# Tuning a minibinder against a bacterial antitoxin

The target is the antitoxin subunit of a bacterial toxin-antitoxin system: MSALFAQQQALLQQQLQVLTRIESGLRYSLERLPKALAPGDLDNAEVLERLASINDRYTKLQDQLSAALRHAHAMIGERYRGFADVIDWAVRQDLIEQAEVWMELRALRNRLTHDYDLEAAAMPEVLQAIREATEILAGVILRLRSLGRRLGLLPANPHAP

The starting design is a 63-residue minibinder: SPLRRFVLLLSEEEKQRGVLSYLRGHDVDDIPIDESVAALSPEEKAIYNELLAEWRKEKAEMQ

The predicted pose of the binder on its target:
């Protein structure tokens, strides 16, 4: 095992640990909101701050998972001509159901904060979409970790020499 | 599903940016959509058109 490959393994493991931590924080924030937002909820400063935190964590989760997929794809030596190759590979590995789902997950980035005042009527639907998307992303993270173990992309057991 | 319902509410421009971001590996920020589409390879343009056709079909079925 080369020193370079061991560094690549350590990076993927670190990426997975970071992803799990972001996901847990996102779920914690989602659990602290009403299941469905009422019109009056958007006048509550604590609700608005929670929505901003959810927006930031969801965006980071999606970005960091993209980076982890890109790195795993590179580690196995797949041909890279653009990010669509990474997603097509991820679909073949059953990490993601289909490319369209991934594009839908990306479309939710920055939707709770950027158009906040202009899209108040859509905010409940965006929040519900983020709840579903979070479950989908959580599944991708679990399957990526499993694939990493199966293909030797992660470090060996910590007590091994 | 809530994710599918949200996506069906997206404007044409928003969906085009999403597909372009997928094909290029990052968000399409300051480049006009027409120029970005023109810069796609033939293979990428085929994927772009196919994905938009799928989205348009689903959006029409919502009505």

The site is mostly helical, with nonpolar target residues such as M103, L108 and A129 lying among charged ones such as E104, R111 and E132. The binder's first helix lays L3, F6 and V7 against this surface, while its second helix places Y22 near the target's A84 and D88.

All structures and binding effects here come from computation, not measurement. Each candidate is made from the best design so far, called the reference, and compared with it.

## W to F at position 55

With this mutation introduced, predicted affinity falls sharply. W55, in the binder's fourth helix, has no steady target contact, whereas F55 rests against the target's M103. The contacts do not explain the loss, though the larger ring may support the binder's fold.

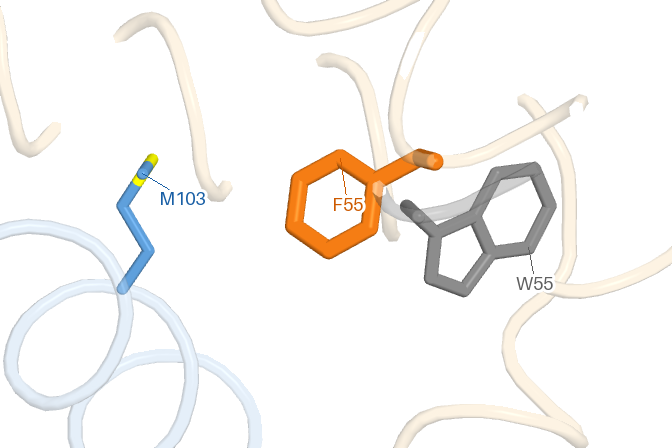
W to F at position 55 beside target M103, with the old side chain gray, the new one orange and the target's residues blue. The close-ups each come from a single predicted structure, whose polar contacts are dashed; the text goes by what most predictions agree on, which may be fewer bonds.

## L to V at position 3, Y to V at position 22

Should these mutations be made, predicted recognition of the target will deteriorate badly. Binder V3 trades the target's L108 for A129 and A133. V22 touches target M103 and R106, but lacks tyrosine's contacts with A84, I87 and A99 and its hydrogen bond to D88. Either shortened side chain could be responsible.

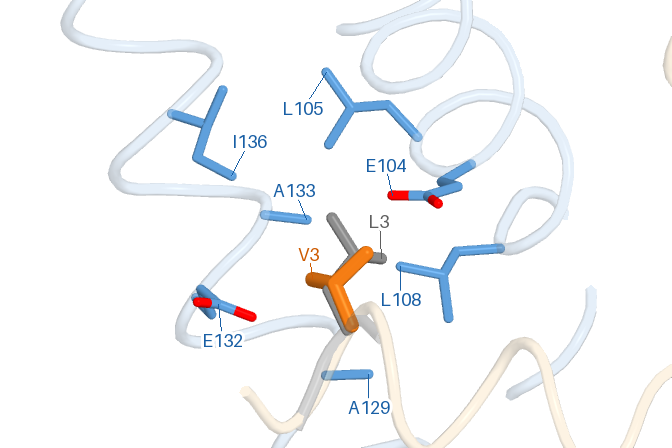
L to V at position 3, with target residues including L108, A129 and A133.

## V to P at position 7

If we introduce proline here, we see much looser predicted binding. Binder V7 lies against the target's E104, but the candidate cannot be placed reliably on the target. Proline lacks a backbone amide hydrogen and probably disrupts the first helix.

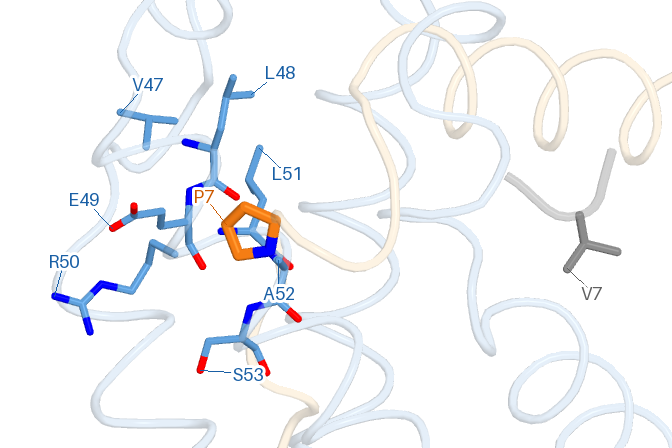
V to P at position 7, overlaid on the reference pose, with target residues V47 through S53.

## L to I at position 3, Y to M at position 22

With this pair introduced, modelled affinity falls. Binder I3 exchanges the target's L108 for A129 and A133. M22 makes a backbone hydrogen bond with target A84, but the ring's packing and the bond to D88 disappear. The two effects cannot be separated.

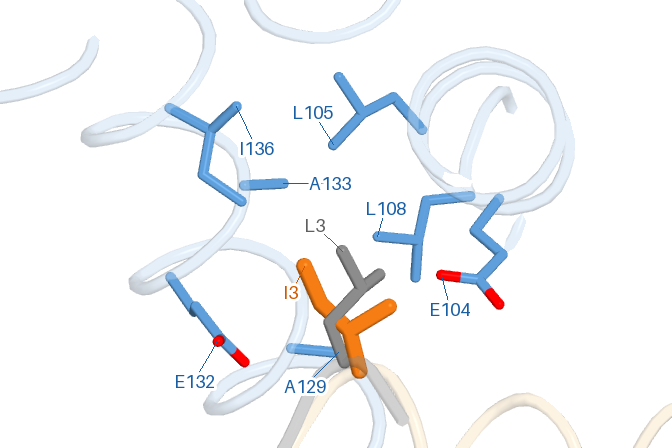
L to I at position 3, with target residues including E104, L108 and A133.

## L to R at position 9, G to A at position 18

Should both mutations be made, recognition is expected to improve. In the first helix, L9 only grazes the target's E125, while R9 forms a salt bridge with it. Binder D29 also gains a salt bridge, to target R109.

A18, like the glycine before it, just brushes target M103, though alanine may steady the second helix. Charge pairing, helix stability or both could contribute. This candidate becomes the reference.

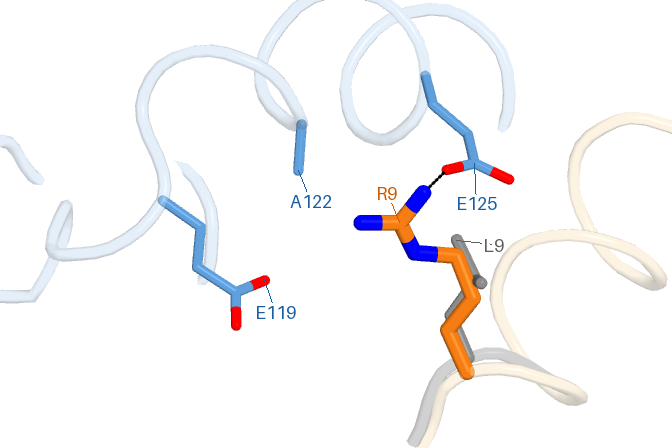
L to R at position 9, with target E119, A122 and E125.

## L to Q at position 51

If we introduce glutamine here, we see tighter predicted binding. Both old and new side chains reach from the fourth helix to the target's M103, and elsewhere binder R4 gains a salt bridge with target E100. A polar amide may suit this partly charged neighborhood better than leucine, although the benefit could be indirect. Q51 joins R9 and A18 in the reference.

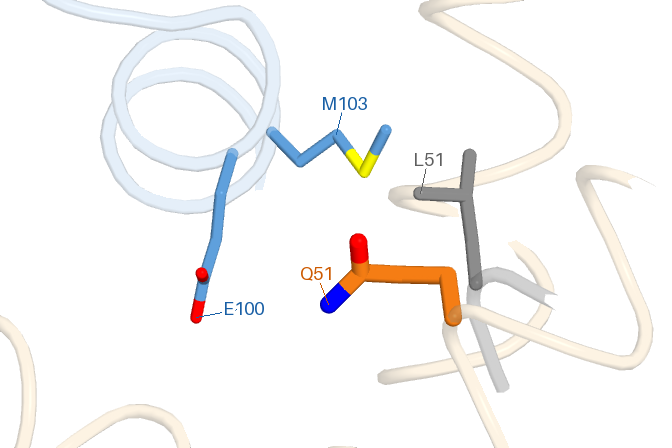
L to Q at position 51, with target E100 and M103.

## W to R at position 55

With arginine introduced here, computed affinity drops steeply. In the current reference, W55 lies against the target's E100 and M103 and hydrogen-bonds to E100. R55 forms a salt bridge with E100 but leaves M103, as does binder V19. Pairing charges apparently cannot replace the broad indole ring.

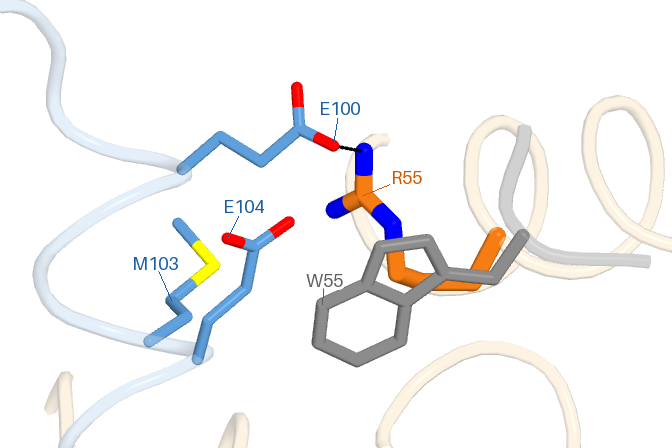
W to R at position 55, with target E100, M103 and E104.

## L to A at position 23

Should this mutation be made, predicted recognition will deteriorate greatly. L23, in the second helix, forms backbone hydrogen bonds with the target's F83 and A84, and A23 keeps only the bond to F83. Alanine offers the same backbone groups, so leucine's bulk may help hold this segment in position.

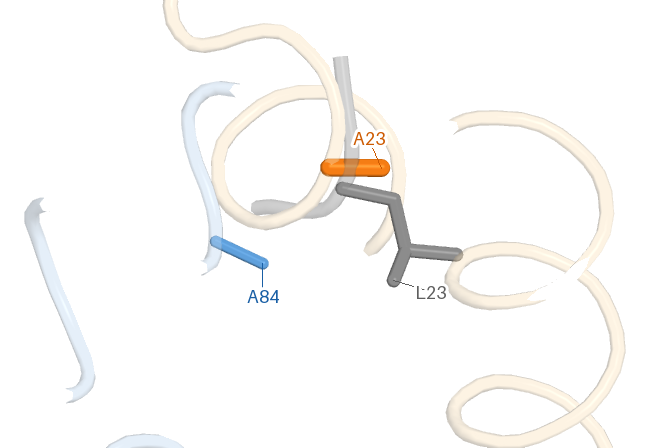
L to A at position 23, with target A84.

## P to K at position 2

If we introduce lysine here, predicted binding stays about level. At the start of the first helix, K2 retains proline's contact with the target's Q128 and adds a backbone hydrogen bond to E132. That brings no clear benefit, and the reference keeps P2.

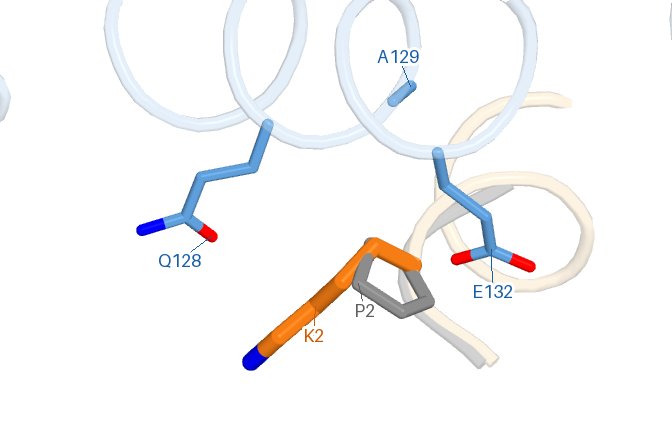
P to K at position 2, with target Q128, A129 and E132.

## Y to W at position 22

With tryptophan introduced here, predicted affinity falls a long way. Binder W22 still meets the target's A84, I87, A99 and M103, but loses the W102 contact and the hydrogen bond to D88. Aromatic bulk alone seems insufficient: tyrosine's shape and its hydroxyl, a good partner for aspartate, probably both matter.

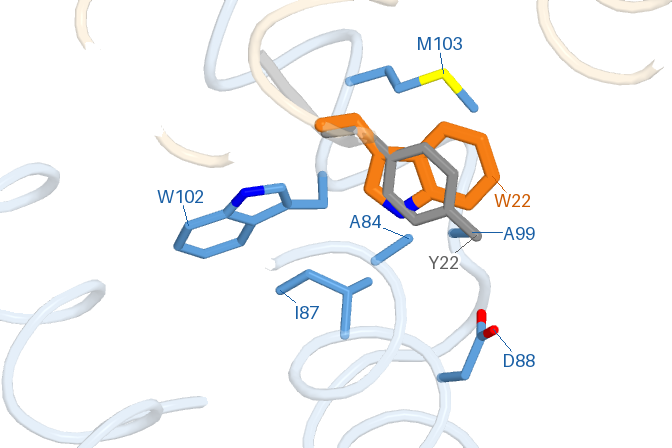
Y to W at position 22, with target residues including I87, D88 and W102.

## A to F at position 18

Should phenylalanine go here, modelled recognition will deteriorate sharply. Both residues touch the target's A107, but with F18, binder Y22 and L23 lose backbone bonds to target A84 and F83, respectively. The large ring may wedge the second helix out of place.

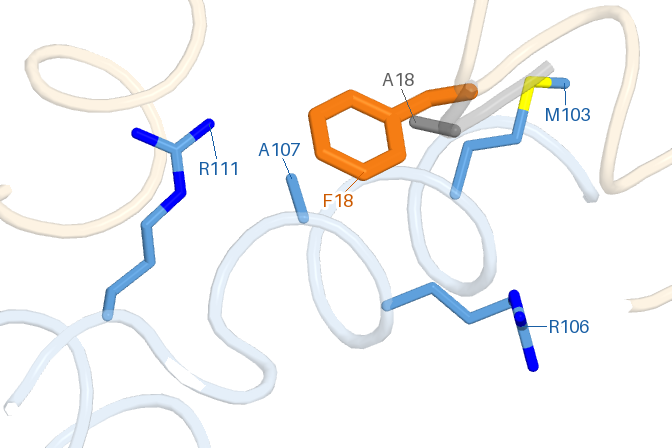
A to F at position 18, with target M103, R106, A107 and R111.

## V to E at position 7

If we introduce glutamate here, we see far looser computed binding. Binder V7 sits against the target's E104 and A107, while E7 finds no lasting contact. Binder S1 and L3 also lose their hydrogen bonds to target E132. Repulsion from E104 plausibly displaces the first helix.

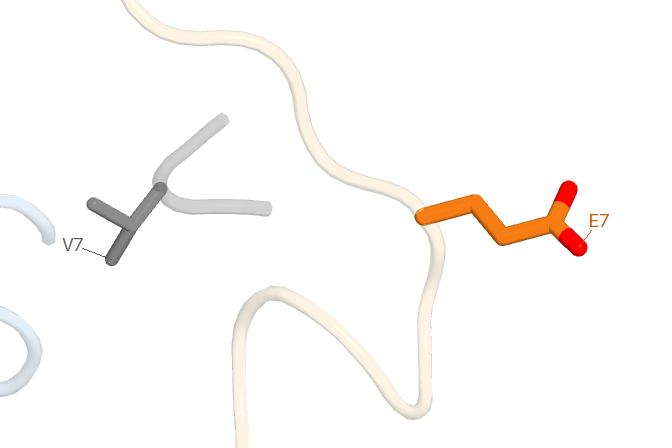
V to E at position 7, with the old binder overlaid on the new pose and no target residue near enough to draw.

## L to Y at position 3

With tyrosine introduced here, expected affinity drops heavily. Binder Y3 hydrogen-bonds to the target's E104 and reaches A129 and I136, but gives up leucine's L108 contact and backbone bond to E132. The ring may be too large to sit where leucine does.

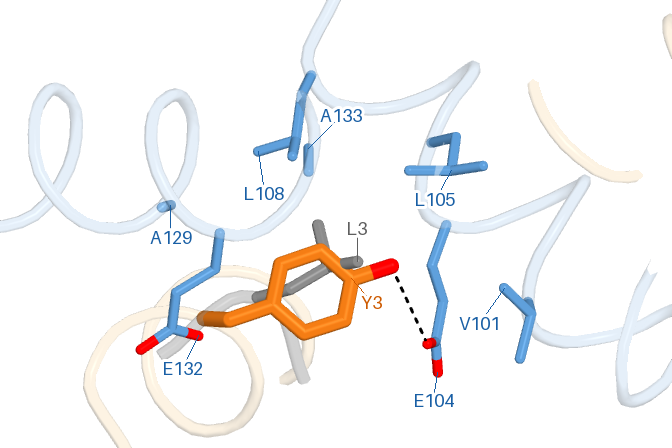
L to Y at position 3, with target residues including E104, L108 and E132.

## F to A at position 6, L to E at position 23

Should this pair be made, predicted recognition will deteriorate severely. In the reference, F6 nestles among the target's L108, R111, V126 and A129, and L23 bonds to the target's backbone. The candidate has no dependable placement, so its contacts are unknown. Removing the ring, adding the charge or both could be to blame.

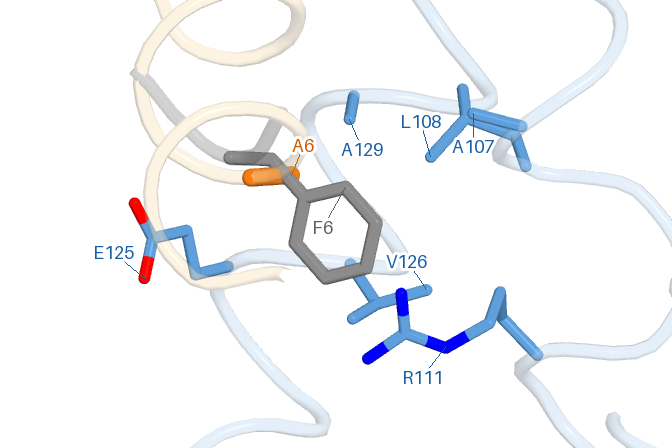
F to A at position 6, with target residues including L108, R111 and V126.

## L to V at position 3, V to I at position 7

If we introduce both, we see looser modelled binding. Binder V3 keeps leucine's partners here, including target L108, and adds A129 and A133. I7 still touches target E104, but both it and binder A18 are out of contact with target A107. Even conservative swaps may disturb the fit, though neither is tested alone.

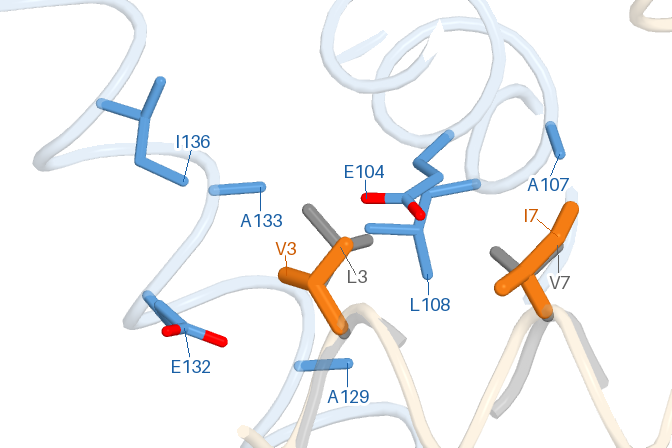
L to V at position 3 and V to I at position 7, with target residues including E104, A107 and L108.

## P to L at position 2, R to Y at position 5

With these mutations introduced, predicted affinity holds roughly steady. Binder L2 keeps the contact with target Q128 and adds a backbone bond to E132. Further along the first helix, R5 has no stable partner and Y5 merely skims target E125. Both positions appear peripheral, and neither mutation is kept.

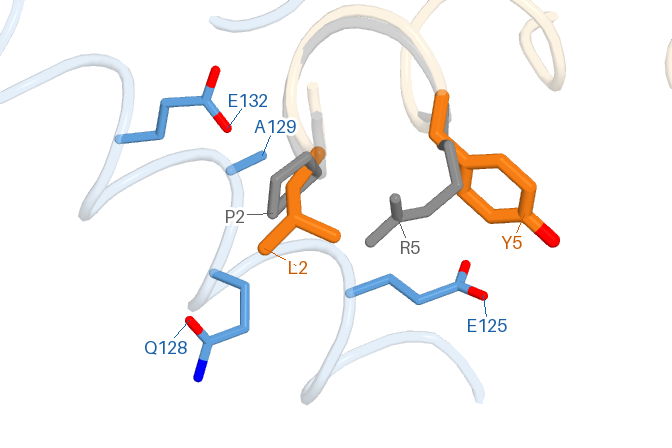
P to L at position 2 and R to Y at position 5, with target E125, Q128, A129 and E132.

## L to F at position 3, E to A at position 54

Should these mutations be made, computed recognition will deteriorate greatly. Binder F3 retains the target's L108 and reaches A129 and I136, but loses its hold on E132. Position 54, in the fourth helix, has no steady target contact before or after. Crowding at position 3 is plausible, but A54 may also contribute.

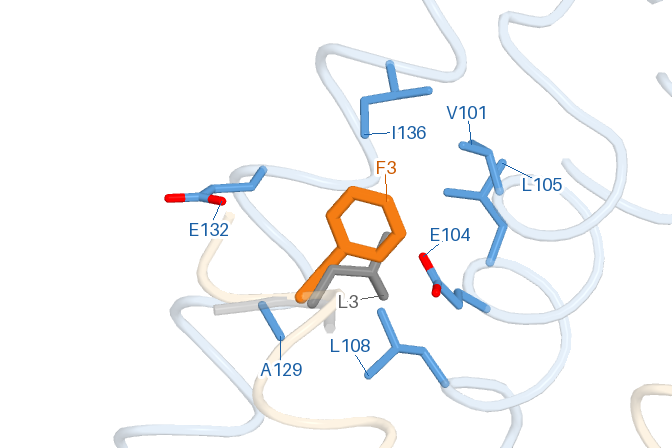
L to F at position 3, with target residues including L108, E132 and I136.

## H to K at position 26, W to R at position 55

If we introduce this pair, we see much looser predicted binding. The binder's loop residue H26 leans on target R106, which K26 scarcely reaches. R55 still touches target E100 but lacks tryptophan's hydrogen bond and M103 contact, and binder R4 loses its salt bridge to E100. R55 alone is already very costly, so the role of K26 is unclear.

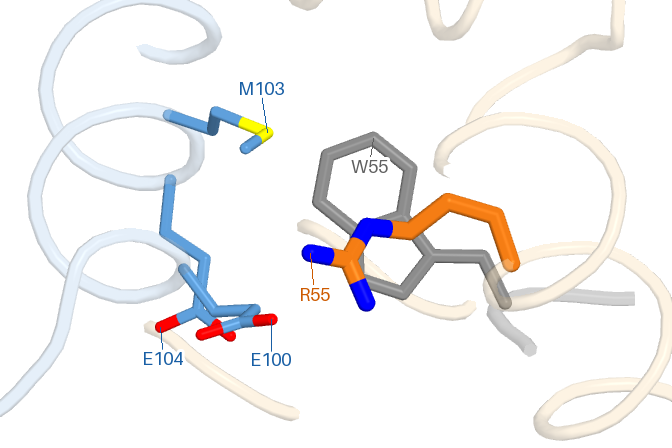
W to R at position 55, with target E100, M103 and E104.

## The resulting design

The best design carries L to R at position 9, G to A at position 18 and L to Q at position 51, and is predicted to bind far better than the start.

Its sequence is: SPLRRFVLRLSEEEKQRAVLSYLRGHDVDDIPIDESVAALSPEEKAIYNEQLAEWRKEKAEMQ

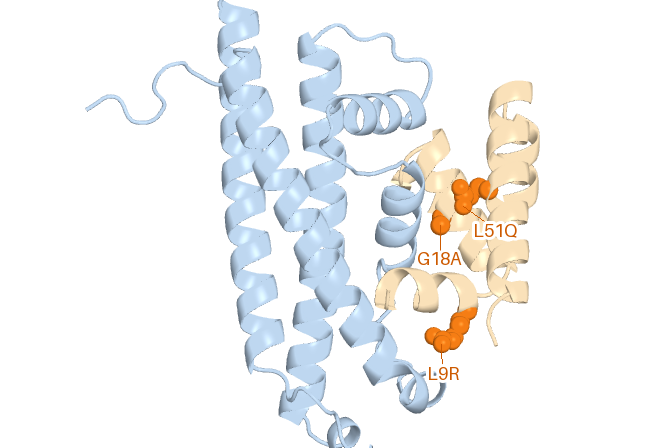
The final complex, with the target pale blue, the binder pale orange and the mutated side chains R9, A18 and Q51 as orange spheres.

## What this target wants from a binder

The predictions favor a closely fitted first helix, with leucine at binder position 3 against target E104, L108 and E132, and valine at 7 against E104 and A107. Phenylalanine at 6 looks important too, although it is only changed alongside another residue. Position 2 is more forgiving.

In the second helix, they favor tyrosine at 22, which combines nonpolar packing with a hydrogen bond to target D88, along with leucine at 23 and a small residue at 18. In the fourth, they favor glutamine at 51 and tryptophan at 55, both against target M103.

Around this core, the preferred model pairs opposite charges: binder R4 with target E100 and E104, binder R9 with target E125, and binder E14 and D29 with the target's arginines.

The predictions argue against aromatic rings at 3 or 18, proline or negative charge at 7, and the tested replacements for binder Y22, L23 and W55. On this surface, a new contact seems to be worth little if it disturbs the existing fit.